Researcher: The target is a toxin from Asticcacaulis, possibly a single domain of it: MATYSLTADADRDLTAIYFYTFDSFGENQADLYTNRMISAFELLAQMPFSGRKVAHIHSDTRSFPHESHVIYYEVVDSDVVIIRILHHAQDPLRQFK

The starting minibinder is: SIEELKKELIELKKELEEEIEELEEELEEEEEEEEEEEEIEEKAEDLKLIKRMIPKVLKNDKSKNAKMTMERLIKWARYVLN

Co-folded model of the target and the binder:
């Protein structure tokens, strides 16, 4: 069964997104947005090659746009590892070190 | 317990205030690398958001997810302060 996991960096990205949304739009919107993001992770676990390869960042990394963010992940033995979750306005090359 | 989490959040707020002041001084002194300045600004923005969220989370302590939200905020704060 295909699964997903988050790196420590991705978990912190998700936490920042949650509190940013909470501060701006309230707890209900933060919960809704985060739940939709988790659903996107579940979708990626079922269809791991849905995202585009981002060879200019790393040969194994894929990107999947989701609402205001882009999910960066890789596929390891059919499992999905979420590496970063960045706002679409951010430059991934500056965030990936 | 939730009461222990509340005490920790109150202590963290004071620590965040001190760190934010230090980072703002550092930004005023920093003339050089765009990358270093941006990194300091990102840390300061995270600390400011965390500081702003503490009273909101404390007021919202009866929410269904209050304990988990407090735990996540504390964990994030400690990471950024380190």
């Amino acid at each position: 069964m295909a699964t997903y996991s988050l790196t420590a960096d991705a978990d912190r990205d998700l936490t920042a997104i949650y509190f940013y949304t909470f501060d701006s739009f309230g707890e209900n919107q933060a919960d809704l947005y985060t739940n939709r993001m988790i659903s996107a992770f579940e979708l990626l676990a079922q269809m791991p090659f849905s995202g585009r390869k981002v060879a200019h960042i790393h040969s194994d990394t894929r990107s999947f746009p989701h609402e205001s963010h882009v999910i960066y992940y890789e596929v390891v033995d059919s499992d999905v590892v979420i590496i970063r979750i960045l706002h679409h306005a951010q430059d991934p090359l500056r965030q990936f070190k | 317990s939730i009461e222990e989490l509340k005490k920790e959040l109150i202590e963290l707020k004071k620590e965040l205030e001190e760190e934010i002041e230090e980072l703002e001084e550092e930004l005023e002194e920093e003339e050089e690398e765009e990358e270093e300045e941006e990194e300091i600004e990102e840390k300061a923005e995270d600390l400011k958001l965390i500081k702003r969220m503490i009273p909101k989370v404390l007021k919202n302590d009866k929410s269904k997810n209050a304990k988990m939200t407090m735990e996540r905020l504390i964990k994030w704060a400690r990471y950024v302060l380190n």

Modeller: All structures and binding outcomes here come from computation, not from experiment.

Researcher: The first design is R52L, in the binder's second helix. R52 lies against the target's D23 and forms a salt bridge with it. What happens?

Modeller: The predicted effect is neutral, and the starting design remains the parent sequence. Leucine hardly reaches D23, but the binder's D46 gains a salt bridge with the target's R12, which may compensate.

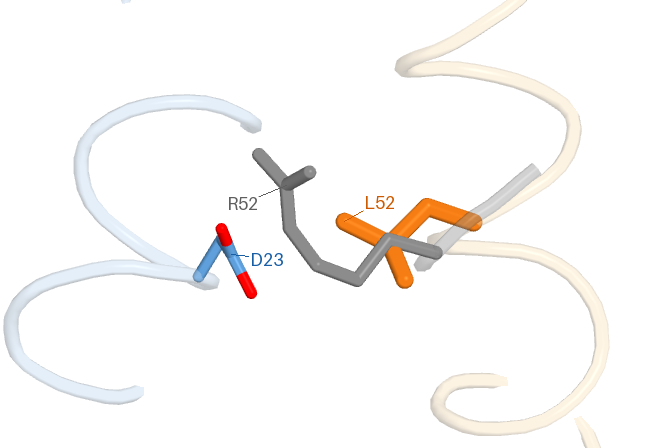
R52L beside the target's D23, with the old side chain gray, the new one orange and target residues blue. Throughout, dashed lines are the polar contacts of just the one model drawn; the text counts only contacts that most of the models share.

Researcher: What about R72W with W76S, in the third helix? R72 hydrogen-bonds to the target's T15 and touches F19, while W76 covers T15, A16 and F19.

Modeller: The modelled interface deteriorates sharply, with no reliable binding arrangement. Serine probably leaves a gap, and tryptophan may crowd position 72, but their effects can't be separated.

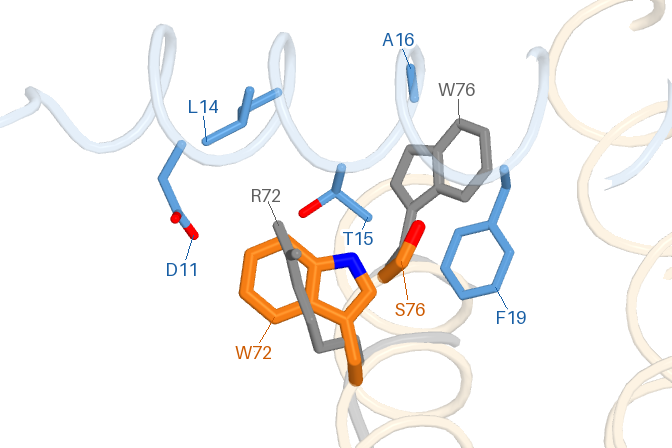
R72W and W76S laid onto the parent's pose, near the target's T15, A16 and F19.

Researcher: And T69V with L73A? Both original residues rest against the target's F19.

Modeller: This design is far less likely to bind, by the model, which can't place it with confidence. Valine loses a hydroxyl and alanine removes much of the hydrophobic cover for F19, so either could matter.

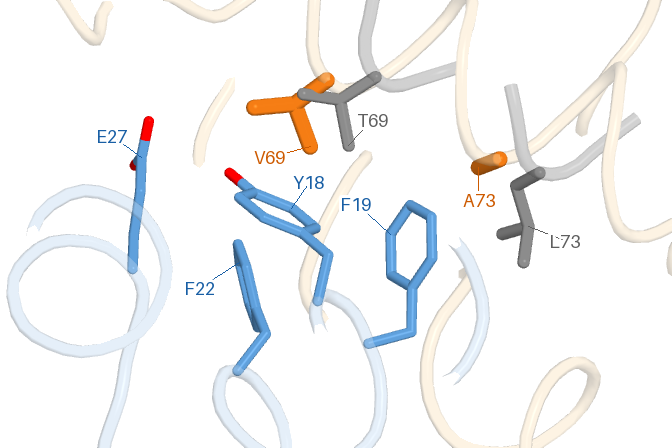
T69V and L73A with the target's Y18, F19, F22 and E27.

Researcher: Suppose that leucine beside the target's F19 changes alone, as L73M.

Modeller: That is expected to hurt badly, and no dependable pose emerges. Methionine is also hydrophobic, so leucine's branched shape probably matters here.

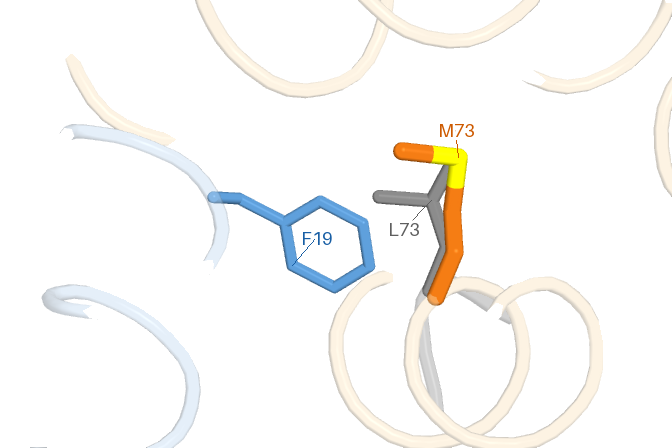
L73M next to the target's F19.

Researcher: Next are N60Y and W76Y. N60 hydrogen-bonds to the target's E27, and W76 lies over T15, A16 and F19.

Modeller: The modelled interface is about as good as before, so the parent sequence stays. The binder's Y60 makes no lasting contact, but Y76 covers tryptophan's patch and reaches the target's R12. Another aromatic ring with a polar group seems acceptable there, at least in this pairing.

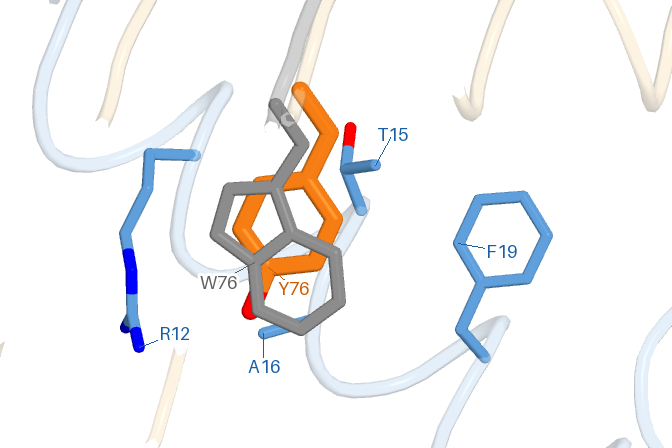
W76Y against the target's R12, T15, A16 and F19.

Researcher: How do M53P and N65V fare? M53 nestles against the target's F19, F22 and D23, and N65, in a binder loop, only grazes D31.

Modeller: The predicted effect is strongly negative, and the binder's placement becomes uncertain. Proline could disrupt the second helix while removing methionine's packing, though valine may contribute too.

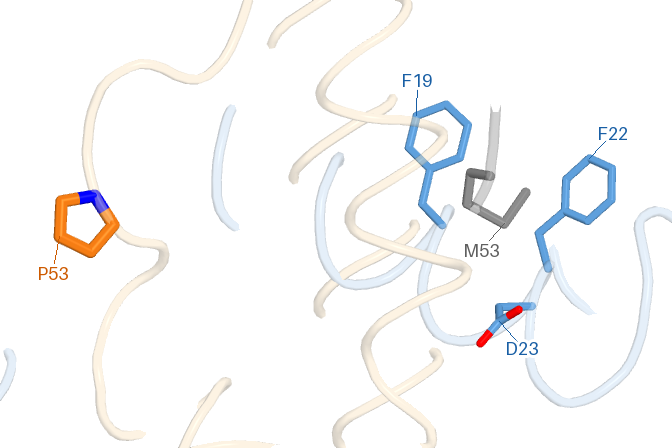
M53P laid onto the parent's pose, with the target's F19, F22 and D23.

Researcher: What does E38F do? This second-helix glutamate forms a salt bridge with the target's R94.

Modeller: It is expected to help, and this design becomes the parent sequence. Phenylalanine now lies against R94, although the binder's R72 loses its hydrogen bond to the target's T15. An aromatic face can pair well with arginine, perhaps better than an exposed salt bridge does.

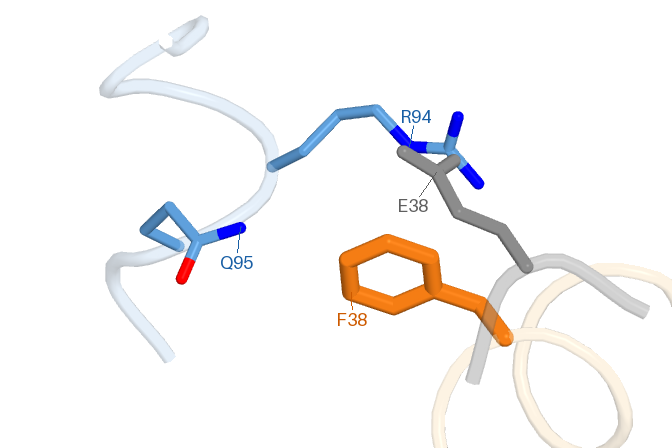
E38F near the target's R94 and Q95.

Researcher: Then M53K, replacing the methionine that touches the target's F19, F22 and D23?

Modeller: It is expected to be a much weaker binder, with no trustworthy pose. Although acidic D23 is nearby, burying a charge beside the phenylalanines is probably too costly.

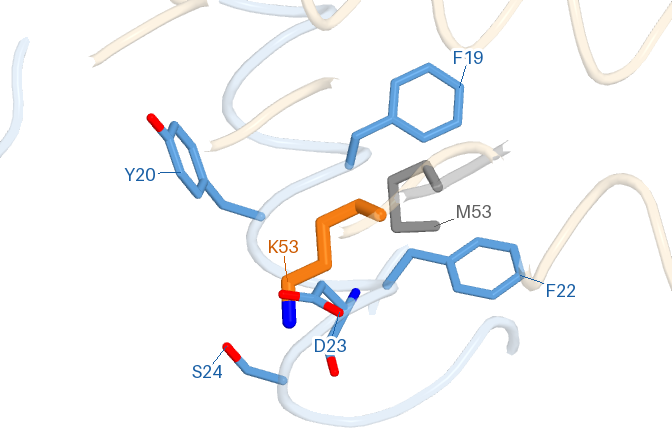
M53K laid onto the parent's pose, among the target's F19, Y20, F22, D23 and S24.

Researcher: Consider F38M with M53Q. F38 sits on the target's R94, and M53 on F19, F22 and D23.

Modeller: The modelled interface deteriorates greatly, again without a convincing pose. Glutamine is near methionine's size but polar, which fits a need for hydrophobic packing at 53. Losing the ring at 38 may add to the damage.

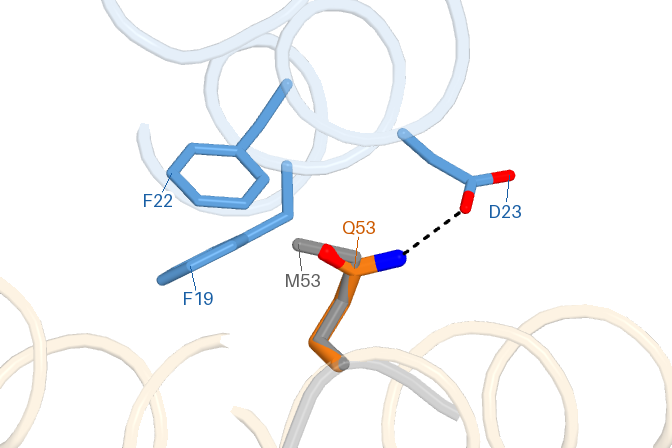
M53Q with the target's F19, F22 and D23.

Researcher: What if L73, against the target's F19, becomes aromatic with L73F?

Modeller: The predicted effect is negative. The new ring still meets F19, but the binder's L49 loses touch with F19 and D23, and its E42 loses a hydrogen bond to the target's Q95. The bulkier side chain may shift the helices, again suggesting a site shaped for leucine.

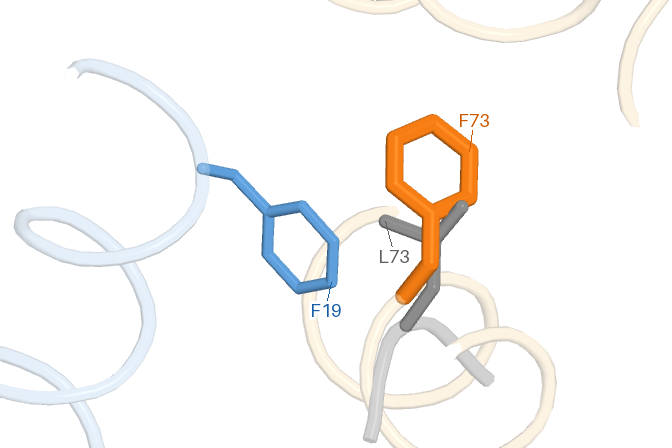
L73F beside the target's F19.

Researcher: Now E45D and N65K. E45, in the second helix, has no regular target contact, and in the current parent N65 hydrogen-bonds to the target's D31.

Modeller: The modelled interface improves, and both mutations enter the parent sequence. K65 lies against D31 and forms a salt bridge, while the binder's R72 regains its hydrogen bond to the target's T15. The new charge pair is a plausible cause, since the binder's D45 makes no steady contact, but neither mutation appears alone.

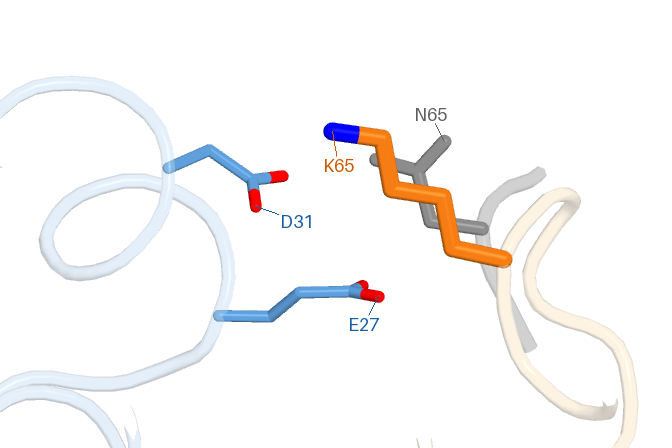
N65K near the target's E27 and D31.

Researcher: What about E34D with R52H? In this parent, E34 forms a salt bridge with the target's R94, and R52 forms one with D23.

Modeller: This design is less likely to bind, by the model. The shorter D34 no longer holds R94, and H52 offers D23 a hydrogen bond instead of a salt bridge. The binder's L49 also slips off the target's F19 and D23. Since leucine is tolerated at 52, losing that salt bridge probably isn't the whole explanation.

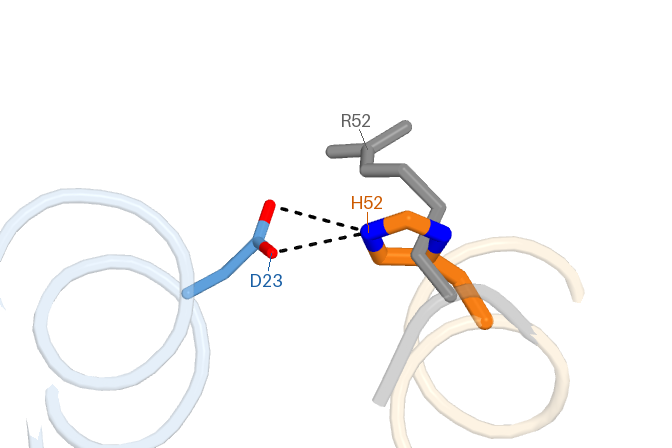
R52H next to the target's D23.

Researcher: And M53S with K56D? M53 contacts the target's F19, F22 and D23, while K56 forms a salt bridge with D23 and hydrogen-bonds to its backbone.

Modeller: Together they are expected to hurt severely. Serine retains only the F19 contact, and aspartate touches F22 but brings a negative charge close to D23. Lost packing and repulsion probably both contribute.

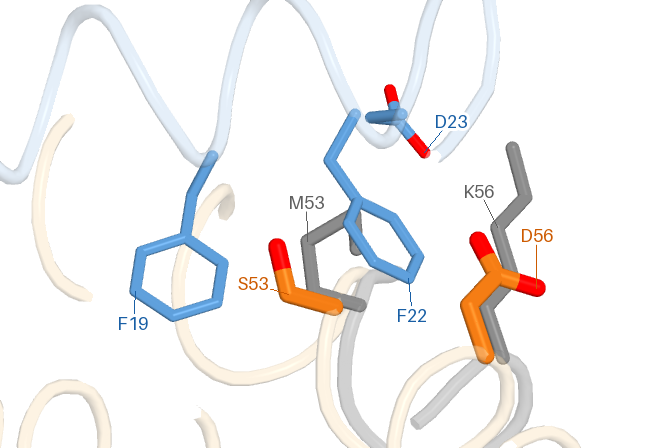
M53S and K56D with the target's F19, F22 and D23.

Researcher: Take E42N with K43R, both in the second helix. E42 hydrogen-bonds to the target's Q95, and K43 has no consistent partner on the target.

Modeller: This is expected to be a stronger binder, so it becomes the parent sequence. N42 only brushes Q95 and R43 has no stable contact, but the binder's F38 now reaches Q95 as well. A shorter residue at 42 may make room for that ring, though the contacts don't clearly explain the gain.

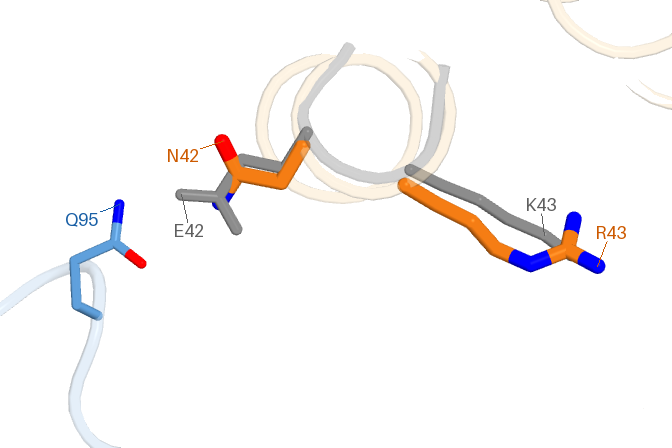
E42N and K43R near the target's Q95.

Researcher: What follows from N42F and L49H? N42 skims the target's Q95, and L49, further along the helix, touches F19, Y20 and D23.

Modeller: The predicted effect is heavily negative. F42 settles against Q95, and the binder's F38 loses that contact. H49 still touches the target's F19 and Y20, even hydrogen-bonding to their backbone, but leaves D23. A polar ring may suit this hydrophobic spot poorly, and the phenylalanines may compete for Q95.

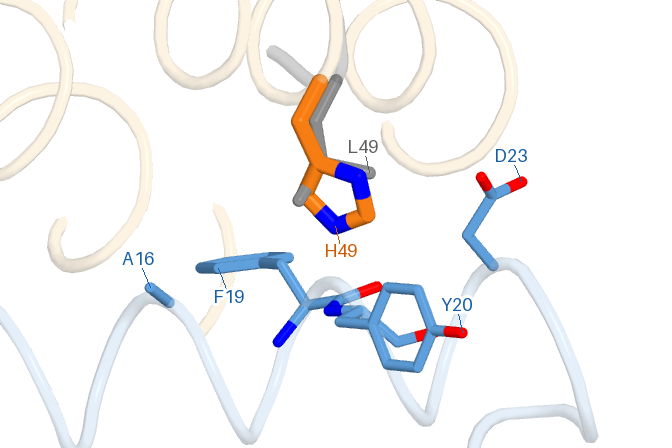
L49H among the target's A16, F19, Y20 and D23.

Researcher: How about D46L with W76F? D46 has no steady target contact in this parent, and W76 spans the target's T15, A16 and F19.

Modeller: The modelled interface deteriorates. L46 only just reaches the target's A16 and Y20, while F76 keeps T15 and A16 but loses F19. The leucine seems to add little, and the smaller ring may fit less well.

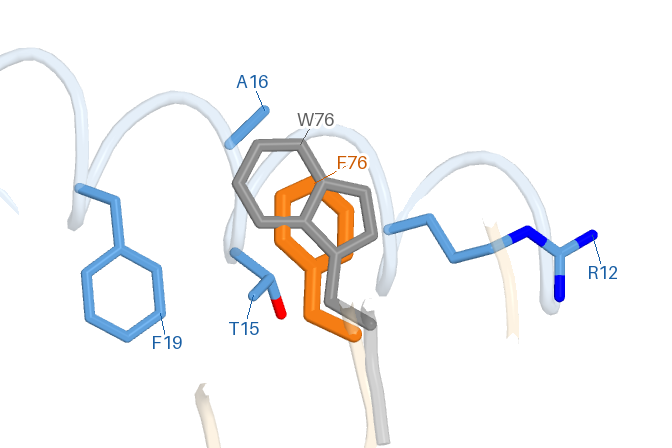
W76F with the target's R12, T15, A16 and F19.

Researcher: And W76F alone, on that same patch of the target?

Modeller: It too is expected to hurt. Here phenylalanine touches the target's R12, T15, A16 and F19, but the binder's R72 loses its contacts with T15, and new salt bridges elsewhere don't make up the difference. Given the result with tyrosine, this position may prefer a ring that is longer or carries a polar group.

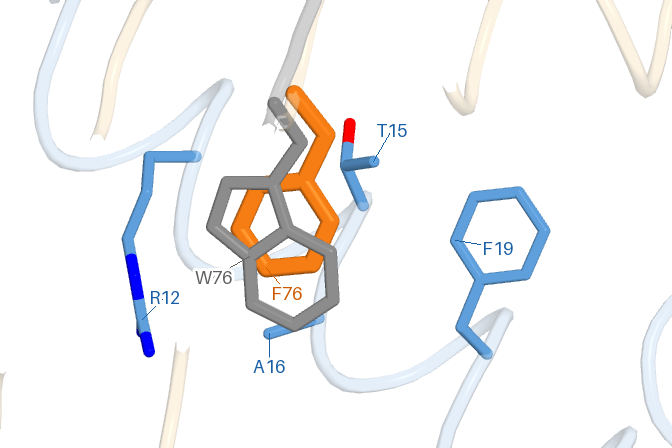
W76F against the target's R12, T15, A16 and F19.

Researcher: What about pairing W76F with R72K? W76 covers the target's T15, A16 and F19, and R72 hydrogen-bonds to T15 and leans on F19.

Modeller: It is expected to be a weaker binder than the parent sequence. K72 lies along the target's T15, Y18 and F19 without the hydrogen bond, and F76 touches the same residues as when introduced alone. Lysine doesn't rescue W76F, but its own cost is unclear.

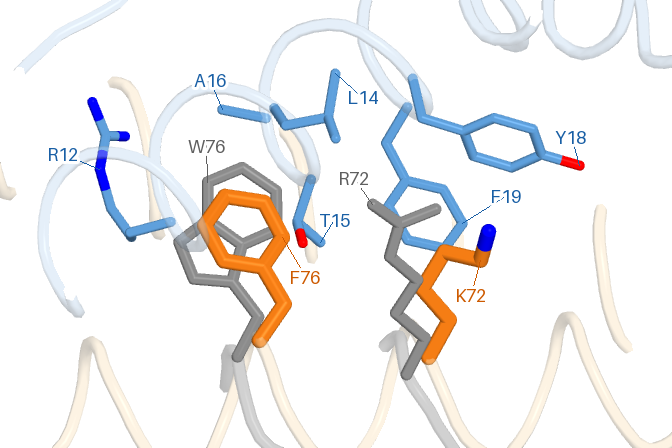
R72K and W76F with the target's R12, T15, A16, Y18 and F19.

Researcher: Which design is best overall?

Modeller: The one carrying E38F, E42N, K43R, E45D and N65K. Its modelled interface is confident, and it is predicted to be a far better binder than the starting design: SIEELKKELIELKKELEEEIEELEEELEEEEEEEEEEFEIENRADDLKLIKRMIPKVLKNDKSKKAKMTMERLIKWARYVLN

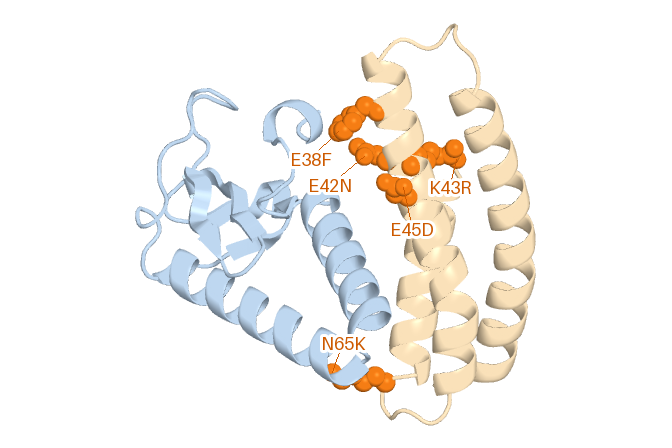
The final complex, with the target pale blue, the binder pale orange and side chains that differ from the start as orange spheres.

Researcher: What does this target want from a binder?

Modeller: The predictions favor a closely fitted, largely hydrophobic surface around the target's F19, supplied by the binder's L49, M53, T69, L73 and W76. They prefer methionine at 53, leucine at 73 and tryptophan, or possibly tyrosine, at 76, with R72 alongside reaching the target's T15.

Around that core, they favor positive side chains facing the target's acids: K56 and the more replaceable R52 at D23, and K65 at D31. The binder's N60 and S63 hydrogen-bond to the target's E27, and its Y79 meets R12. Near the target's C-terminus, the preferred design puts aromatic F38 against R94 and Q95, with the binder's E35 and E39 pairing with the target's R94 and K97.

The predictions argue against polar residues or proline at 53, reshaping 73, and phenylalanine at 76. Less certainly, because these come in pairs, they disfavor serine at 76, histidine at 49, bulk at 42 and a negative charge facing the target's D23.